Mutations in a minibinder against a tick thioesterase domain-containing protein

The target was a thioesterase domain-containing protein from Ixodidae: MFLVLPQVKLVSCEQEVAHFEMLVEKPHCNLSGTLHGGMAATLVDFYTCVLLSTAYDRRVLFASTELKTRFLGPAKMGDTILMETLIIHAGRTLACAEMDILDKATKKILVQGTHTAFIVPDEGK

The starting design was a helical minibinder of 64 residues: SYRIFLNLFLRYIYDLFKKFGNEGLLKAIEAANEAIEEVKKKGLTDEEEIKKVFEKKFEEALKQ

Computed backbone of the complex, before any changes:
């Protein structure tokens, strides 16, 4: 569902680290009123790519080879989550990043995510 | 699917980051949020219409 993408706030950005935050709202949730696991995986996918792209001096596209999410606890409707995102490796052919999703109020880790992707090659080379 | 919008976002992030450095990422996020608000306000569901809203907001951010 295309309109599921939430409004995300950039909290801080350093060279290889970016912190985002997001209010968990009804469209992001399953029927039990907690952040849908698929939504959490989408946040990991999308925002690790966002950060990884800043490490390159050209436009890049990514082809994911691995996206892992470990669900450690629920984020409830009305909670604010922190998305602490880190570049692990930004290479010529492979890129890897991690994201921890935390409850902002309690600082508990709710999701541990990793994303490994190929850098899509330039066709003219 | 959201992959098309990721690729659109990544395209403009490069241009914004090249022009504004780290503030380019902030500008990209803010432009995307404005686009999301306009999509919600207008009740848009057509993928091409939504894409044009995002493109407009990103182009406006580049002009600053």

The site centered on a target helix bearing Asp45, Phe46, Cys49, Val50 and Thr54. The binder's first helix lay along it and reached the loop around target Arg59, while its second helix covered target Gln7, Val8, Leu10 and Cys13. All structures and mutational effects described here were computed, not measured. Each variant was made from the best design so far, called the reference, and compared with it.

The first mutation modeled was p.Ile29Met, and it appeared to enhance binding. Ile29, in the binder's second helix, had only grazed a hydrophobic patch formed by target Val8, Leu10, Phe20 and Tyr47. Methionine packed against these residues, probably because its longer, flexible side chain could span the gap. This variant became the reference.

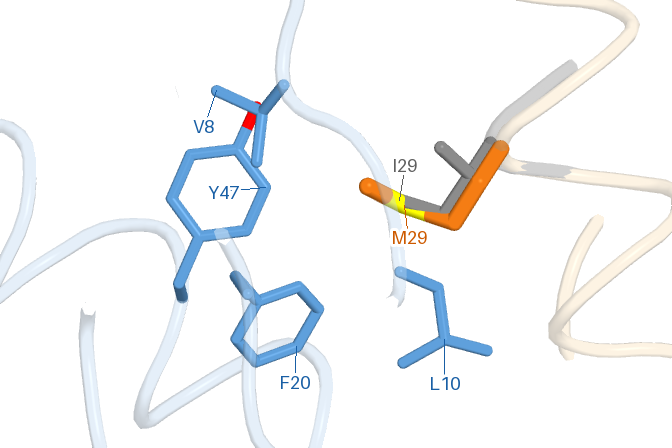
The p.Ile29Met mutation, with the old side chain in gray, the new one in orange, and target Val8, Leu10, Phe20 and Tyr47 in blue. The close-ups each come from a single predicted structure, whose polar contacts are dashed; the discussion ignores those that don't recur across predictions.

For the p.Leu10Met variant, predicted affinity fell relative to the reference. The binder's own Leu10, in the first helix, had rested against target Cys49, Val50 and Phe62, and methionine lost Val50. Both side chains are hydrophobic, so leucine's branched shape seemed the better fit here, and it was kept.

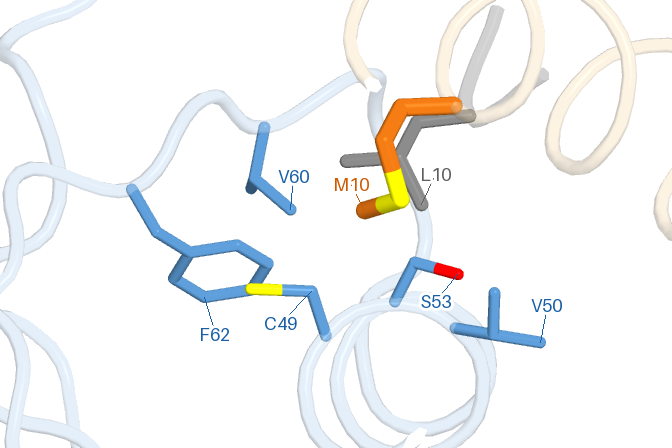
The p.Leu10Met mutation beside target Cys49, Val50 and Phe62.

Introducing p.Arg11Lys into the binder kept its predicted affinity about the same. Either side chain extended from the first helix to lie against target Arg59, so the exchange preserved both charge and contact. The reference was unchanged.

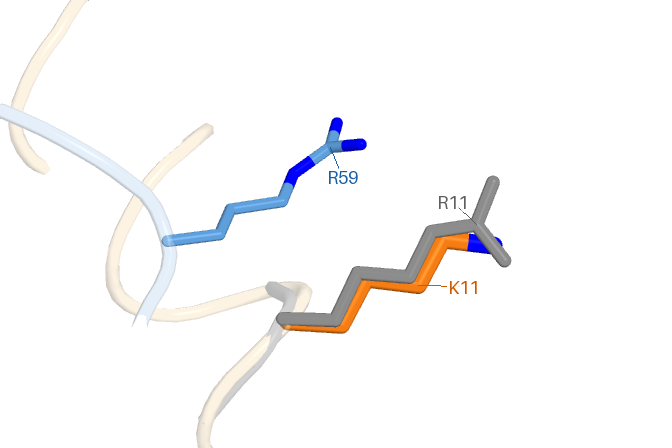
The p.Arg11Lys mutation next to target Arg59.

When p.Leu25Thr was modeled, it appeared to impair binding severely. Leu25, in the binder's second helix, had packed against target Leu10 and Cys13, whereas threonine reached only Leu10. A shorter, more polar side chain probably covered this nonpolar stretch of strand poorly. Leucine stayed.

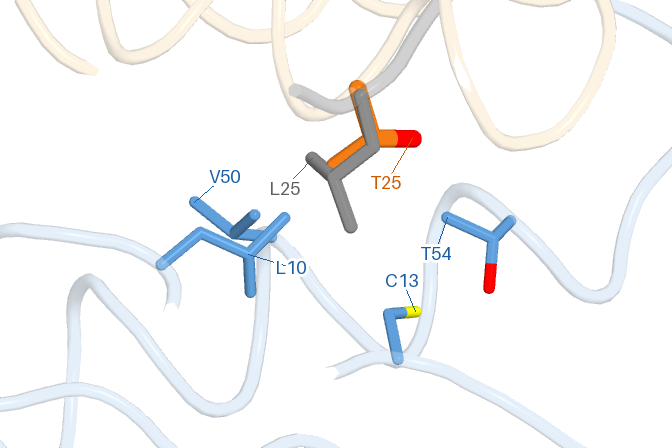
The p.Leu25Thr mutation with target Leu10, Cys13, Val50 and Thr54.

For p.Tyr2Arg, computed affinity dropped. Tyr2, at the start of the binder's first helix, had packed against target Thr42 and Asp45 and hydrogen-bonded to the latter. Arginine formed a salt bridge with Asp45 and touched target Met1, but left Thr42. The charge pair apparently did not make up for the ring's packing, and the mutation was discarded.

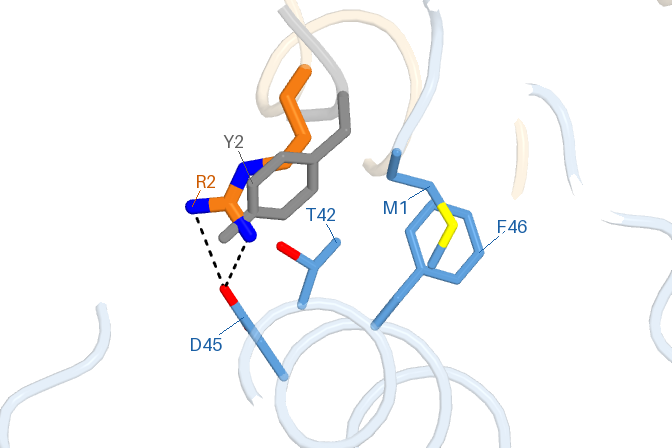
The p.Tyr2Arg mutation near target Met1, Thr42, Asp45 and Phe46.

Introducing p.Glu37Ala left predicted affinity about where it was. Glu37, in the binder's second helix, had lain against target Gln7 and hydrogen-bonded to it, while alanine hardly reached it. That bond seemed to contribute little, perhaps because water could satisfy both partners equally well. The reference kept glutamate.

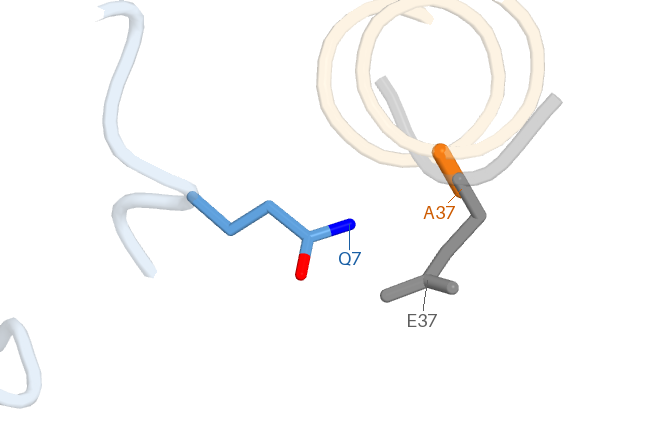
The p.Glu37Ala mutation opposite target Gln7.

Modeled next was p.Asn33Glu, which appeared to weaken binding greatly. Asn33, in the binder's second helix, had packed against target Gln7 and made hydrogen bonds involving the backbone with both Gln7 and Val8. Glutamate merely brushed target Pro6 and Lys9. Binder Ile36 shifted from Gln7 to Pro6, binder Glu37 lost its bond to Gln7, and new contacts elsewhere did not compensate. Glutamate is longer and lacks asparagine's side-chain hydrogen-bond donor, which probably spoiled the fit to this loop. Asparagine was retained.

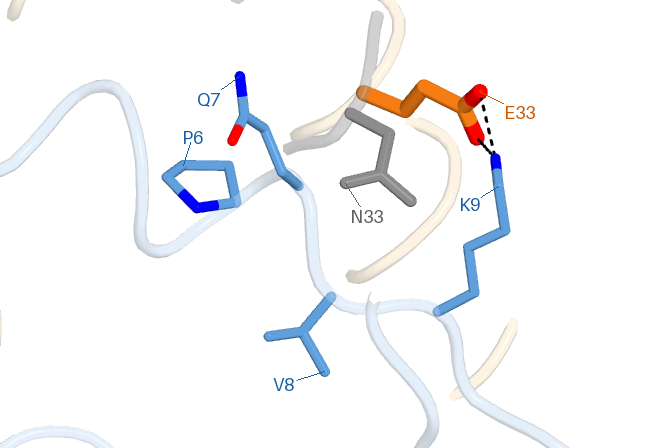
The p.Asn33Glu mutation along target Pro6, Gln7, Val8 and Lys9.

For the p.Leu25Ile variant, predicted affinity fell sharply. Isoleucine preserved the contacts with target Leu10 and Cys13 and added Thr54, so the contacts did not explain the loss. Like threonine, it branches at the beta carbon, which may have suited this helical position less well than leucine's shape. It was not kept.

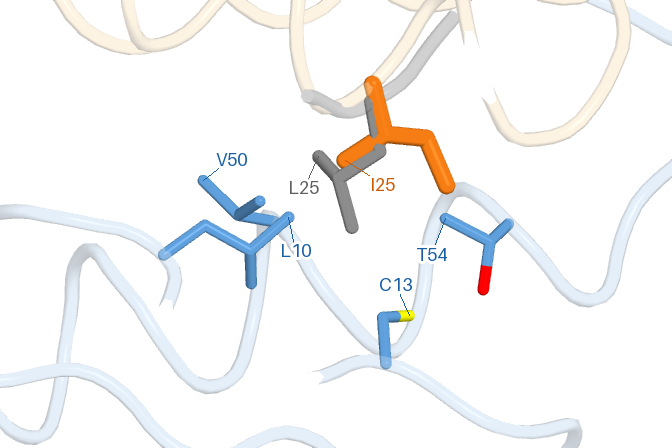
The p.Leu25Ile mutation with target Leu10, Cys13, Val50 and Thr54.

Introducing p.Leu25Trp/p.Glu37Leu greatly lowered the expected affinity. Tryptophan retained target Leu10 and Cys13 and added Ala18, Phe20, Val50, Leu51 and Thr54, but binder Ile13, Phe17 and Leu26 lost their own packing against the target. Binder Leu37 still touched target Gln7, without the hydrogen bond. The bulky indole may have held its neighbors off the surface, although neither mutation was tested alone. Both were dropped.

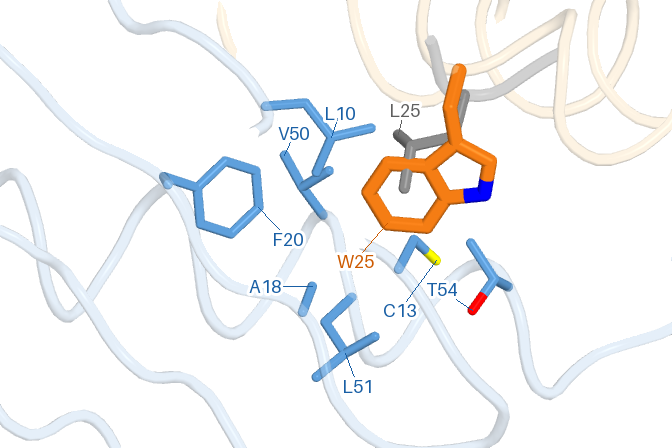
The p.Leu25Trp mutation among target Leu10, Cys13, Ala18, Phe20, Val50, Leu51 and Thr54.

The pair p.Ala32Gln/p.Lys56Arg, once modeled, appeared to strengthen binding. Ala32, in the binder's second helix, had made no stable contact, whereas glutamine hydrogen-bonded to target Tyr47. Position 56, in the third helix, had no lasting contact before or after. Meanwhile binder Leu10 traded target Val50 for Leu61, and binder Arg11 and Ile13 eased away from target Arg59 and Val50, respectively. The new hydrogen bond was a plausible cause of the gain, but the mutations were not separated. Both entered the reference.

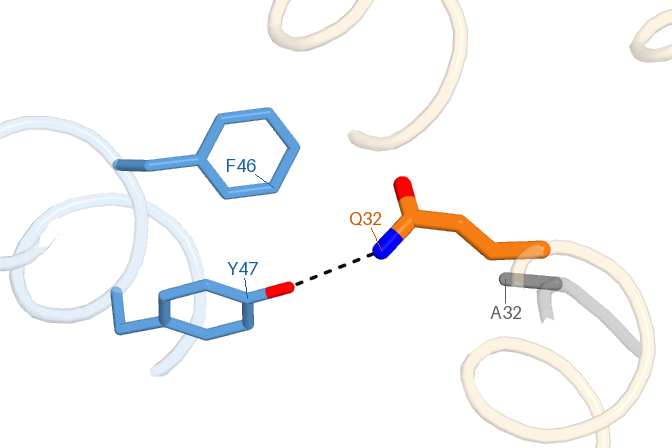
The p.Ala32Gln mutation beside target Phe46 and Tyr47.

For p.Arg11Lys on this new background, predicted affinity stayed level. Arginine now only skimmed target Arg59, and lysine made a backbone hydrogen bond with it. That brought no evident advantage, so arginine remained.

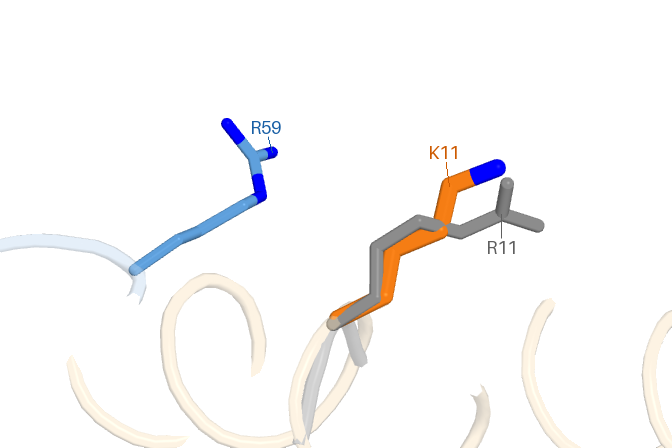
The p.Arg11Lys mutation and target Arg59.

Introducing p.Met29Tyr lowered computed affinity steeply. Methionine had been nestled against target Val8, Phe20 and Tyr47, but with tyrosine the prediction gave no reliable placement from which to read contacts. Presumably the patch that accommodated a flexible chain could not accept a rigid, hydroxyl-bearing ring. Methionine stayed.

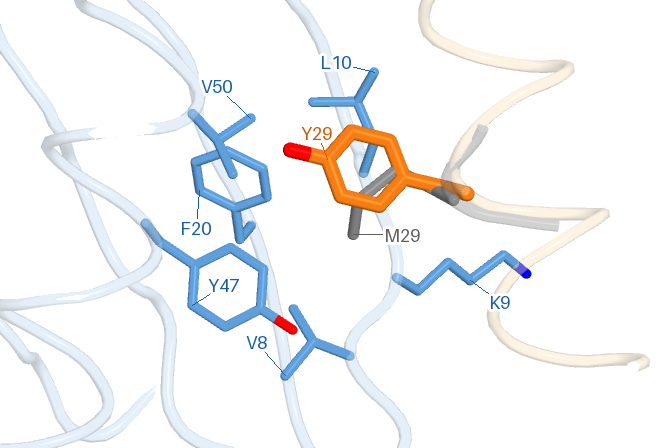
The p.Met29Tyr mutation with target Val8, Leu10, Phe20 and Tyr47.

In the model of p.Phe17Arg, binding appeared to improve. Phe17, in the binder's first helix, had simply leaned on target Thr54. Arginine kept that contact and hydrogen-bonded to the backbone of target Thr54 and Tyr56. Here the target helix gives way to a loop, and such places often leave carbonyls free, which probably suited the guanidinium group. Binder Leu10 also regained target Val50, and binder Arg11 formed a salt bridge with target Asp122. This variant became the reference.

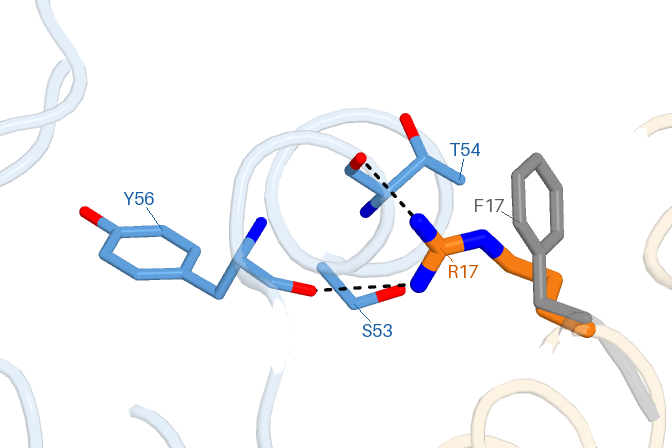
The p.Phe17Arg mutation near target Ser53, Thr54 and Tyr56.

For the p.Asn7Ser variant, expected affinity held roughly steady. Asn7, in the binder's first helix, had packed against target Leu61, which serine scarcely reached. Binder Leu10 also lost Leu61, and binder Arg11 left target Asp122 for the like-charged Arg59. These contacts seemed dispensable, but the mutation offered no gain and was set aside.

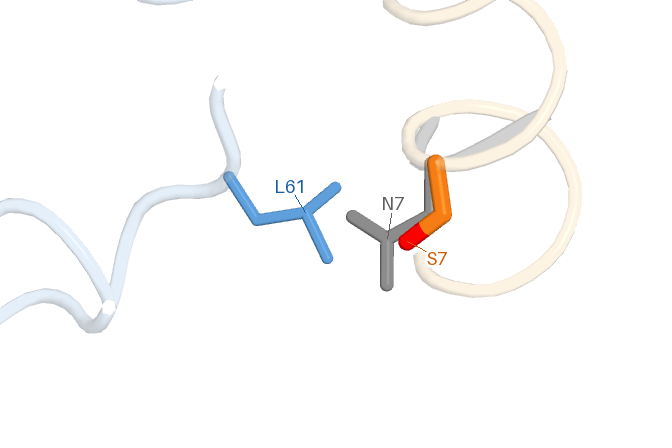
The p.Asn7Ser mutation next to target Leu61.

Introducing p.Asp15Glu roughly preserved predicted affinity. Asp15, in the binder's first helix, had formed a salt bridge with target Arg59, which the longer glutamate only brushed, and binder Tyr14 lost target Asp57. The bridge was apparently worth little, as is common for charge pairs open to water. Aspartate remained.

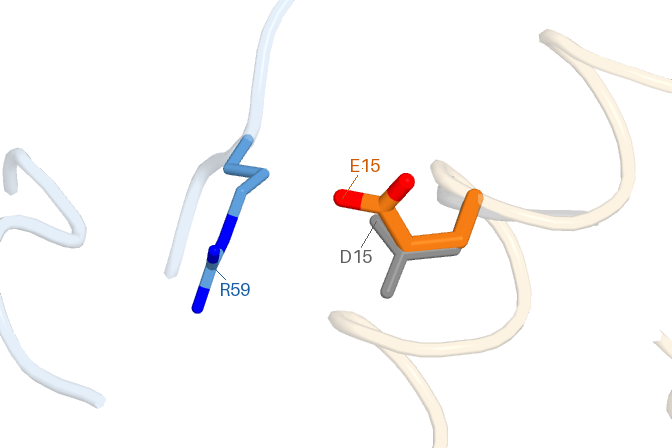
The p.Asp15Glu mutation opposite target Arg59.

When p.Glu37Gln was modeled, binding appeared unaffected. Glutamate made only glancing contact with target Gln7 in this reference, and glutamine restored both packing and a hydrogen bond. Regaining that bond seemed to matter as little as losing it had, and the reference stood.

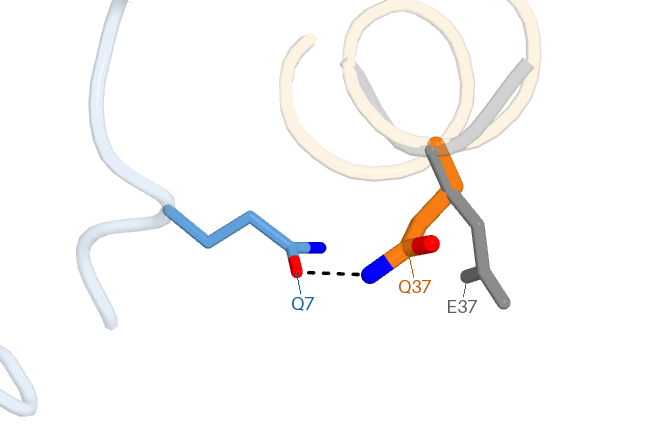
The p.Glu37Gln mutation beside target Gln7.

For p.Phe5Met, computed affinity stayed about level. Phe5, in the binder's first helix, had rested on target Leu5, while methionine lightly touched Leu5 and target Phe46. The ring's contact with the target's N-terminal segment therefore looked secondary, though phenylalanine was retained.

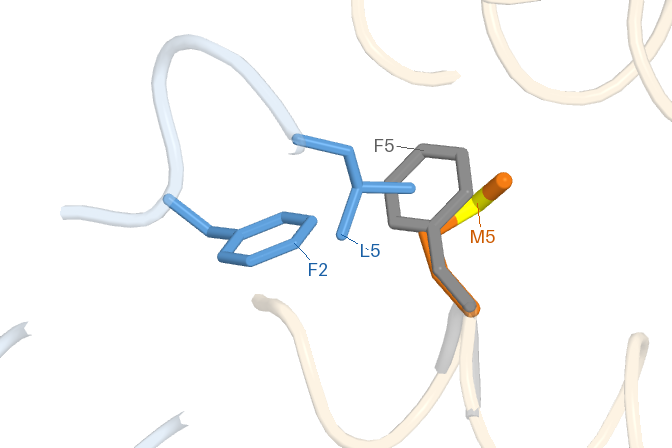
The p.Phe5Met mutation near target Phe2 and Leu5.

Introducing p.Tyr2His/p.Leu10His reduced predicted affinity greatly. Binder His2 kept target Thr42 and the hydrogen bond to Asp45, but no longer packed against Asp45. Binder His10 kept target Cys49 and Phe62 while losing Val50 and Leu61. Binder Arg11 and Ile13 also parted from target Asp122 and Val50, respectively. A polar imidazole on the hydrophobic patch was a likely liability, but either mutation could have contributed, and neither was kept.

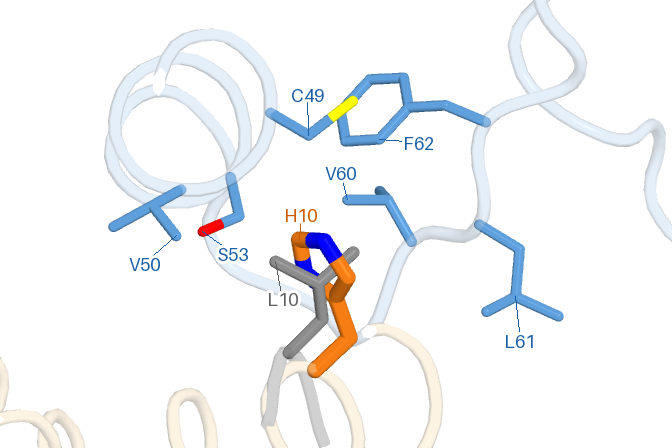
The p.Leu10His mutation among target Cys49, Val50, Leu61 and Phe62.

Modeling p.Glu37Arg suggested little change in binding. Arginine packed against and hydrogen-bonded to target Gln7, which glutamate had hardly touched, while binder Phe5 lost target Leu5 and binder Asn33 lost its backbone hydrogen bond with Gln7. Even a charge reversal was thus tolerated here, and the reference was unchanged.

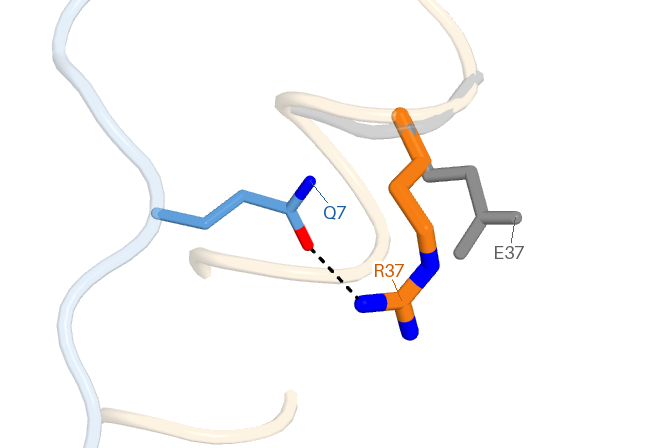
The p.Glu37Arg mutation next to target Gln7.

The best design overall carried p.Phe17Arg/p.Ile29Met/p.Ala32Gln/p.Lys56Arg. It was predicted to bind far better than the starting design, and its interface was modeled with confidence.

Its sequence was: SYRIFLNLFLRYIYDLRKKFGNEGLLKAMEAQNEAIEEVKKKGLTDEEEIKKVFERKFEEALKQ

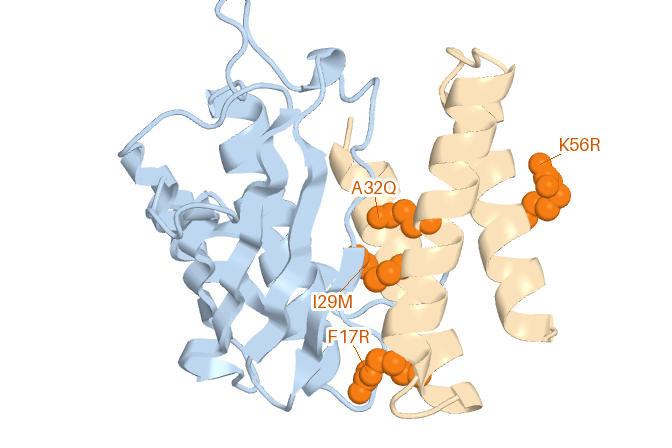
The whole final complex, with the target in pale blue, the binder in pale orange, and side chains that differ from the start as orange spheres.

Taken together, the predictions favored a closely fitted hydrophobic center. That meant leucine at binder position 10 against target Cys49, Val50 and Phe62, leucine at 25 against target Leu10 and Cys13, and a flexible methionine at 29 reaching target Val8, Phe20 and Tyr47. Around this center they favored tyrosine at binder position 2 against target Thr42 and Asp45, and hydrogen bonds to the target backbone from asparagine at 33 and arginine at 17. Glutamine at 32, bonded to target Tyr47, was also favored, though tested only together with arginine at 56.

Binder positions 5, 7, 11, 15 and 37 tolerated the single mutations tried without any predicted gain. The changes to avoid, by these predictions, were beta-branched residues at 25, tyrosine at 29, glutamate at 33, arginine at 2 and methionine at 10. Tryptophan at 25 and histidines at 2 and 10 were also suspect, on the weaker evidence of paired mutations. In the models, this target rewarded side chains of suitable shape and well-placed hydrogen bonds more than it rewarded extra contacts.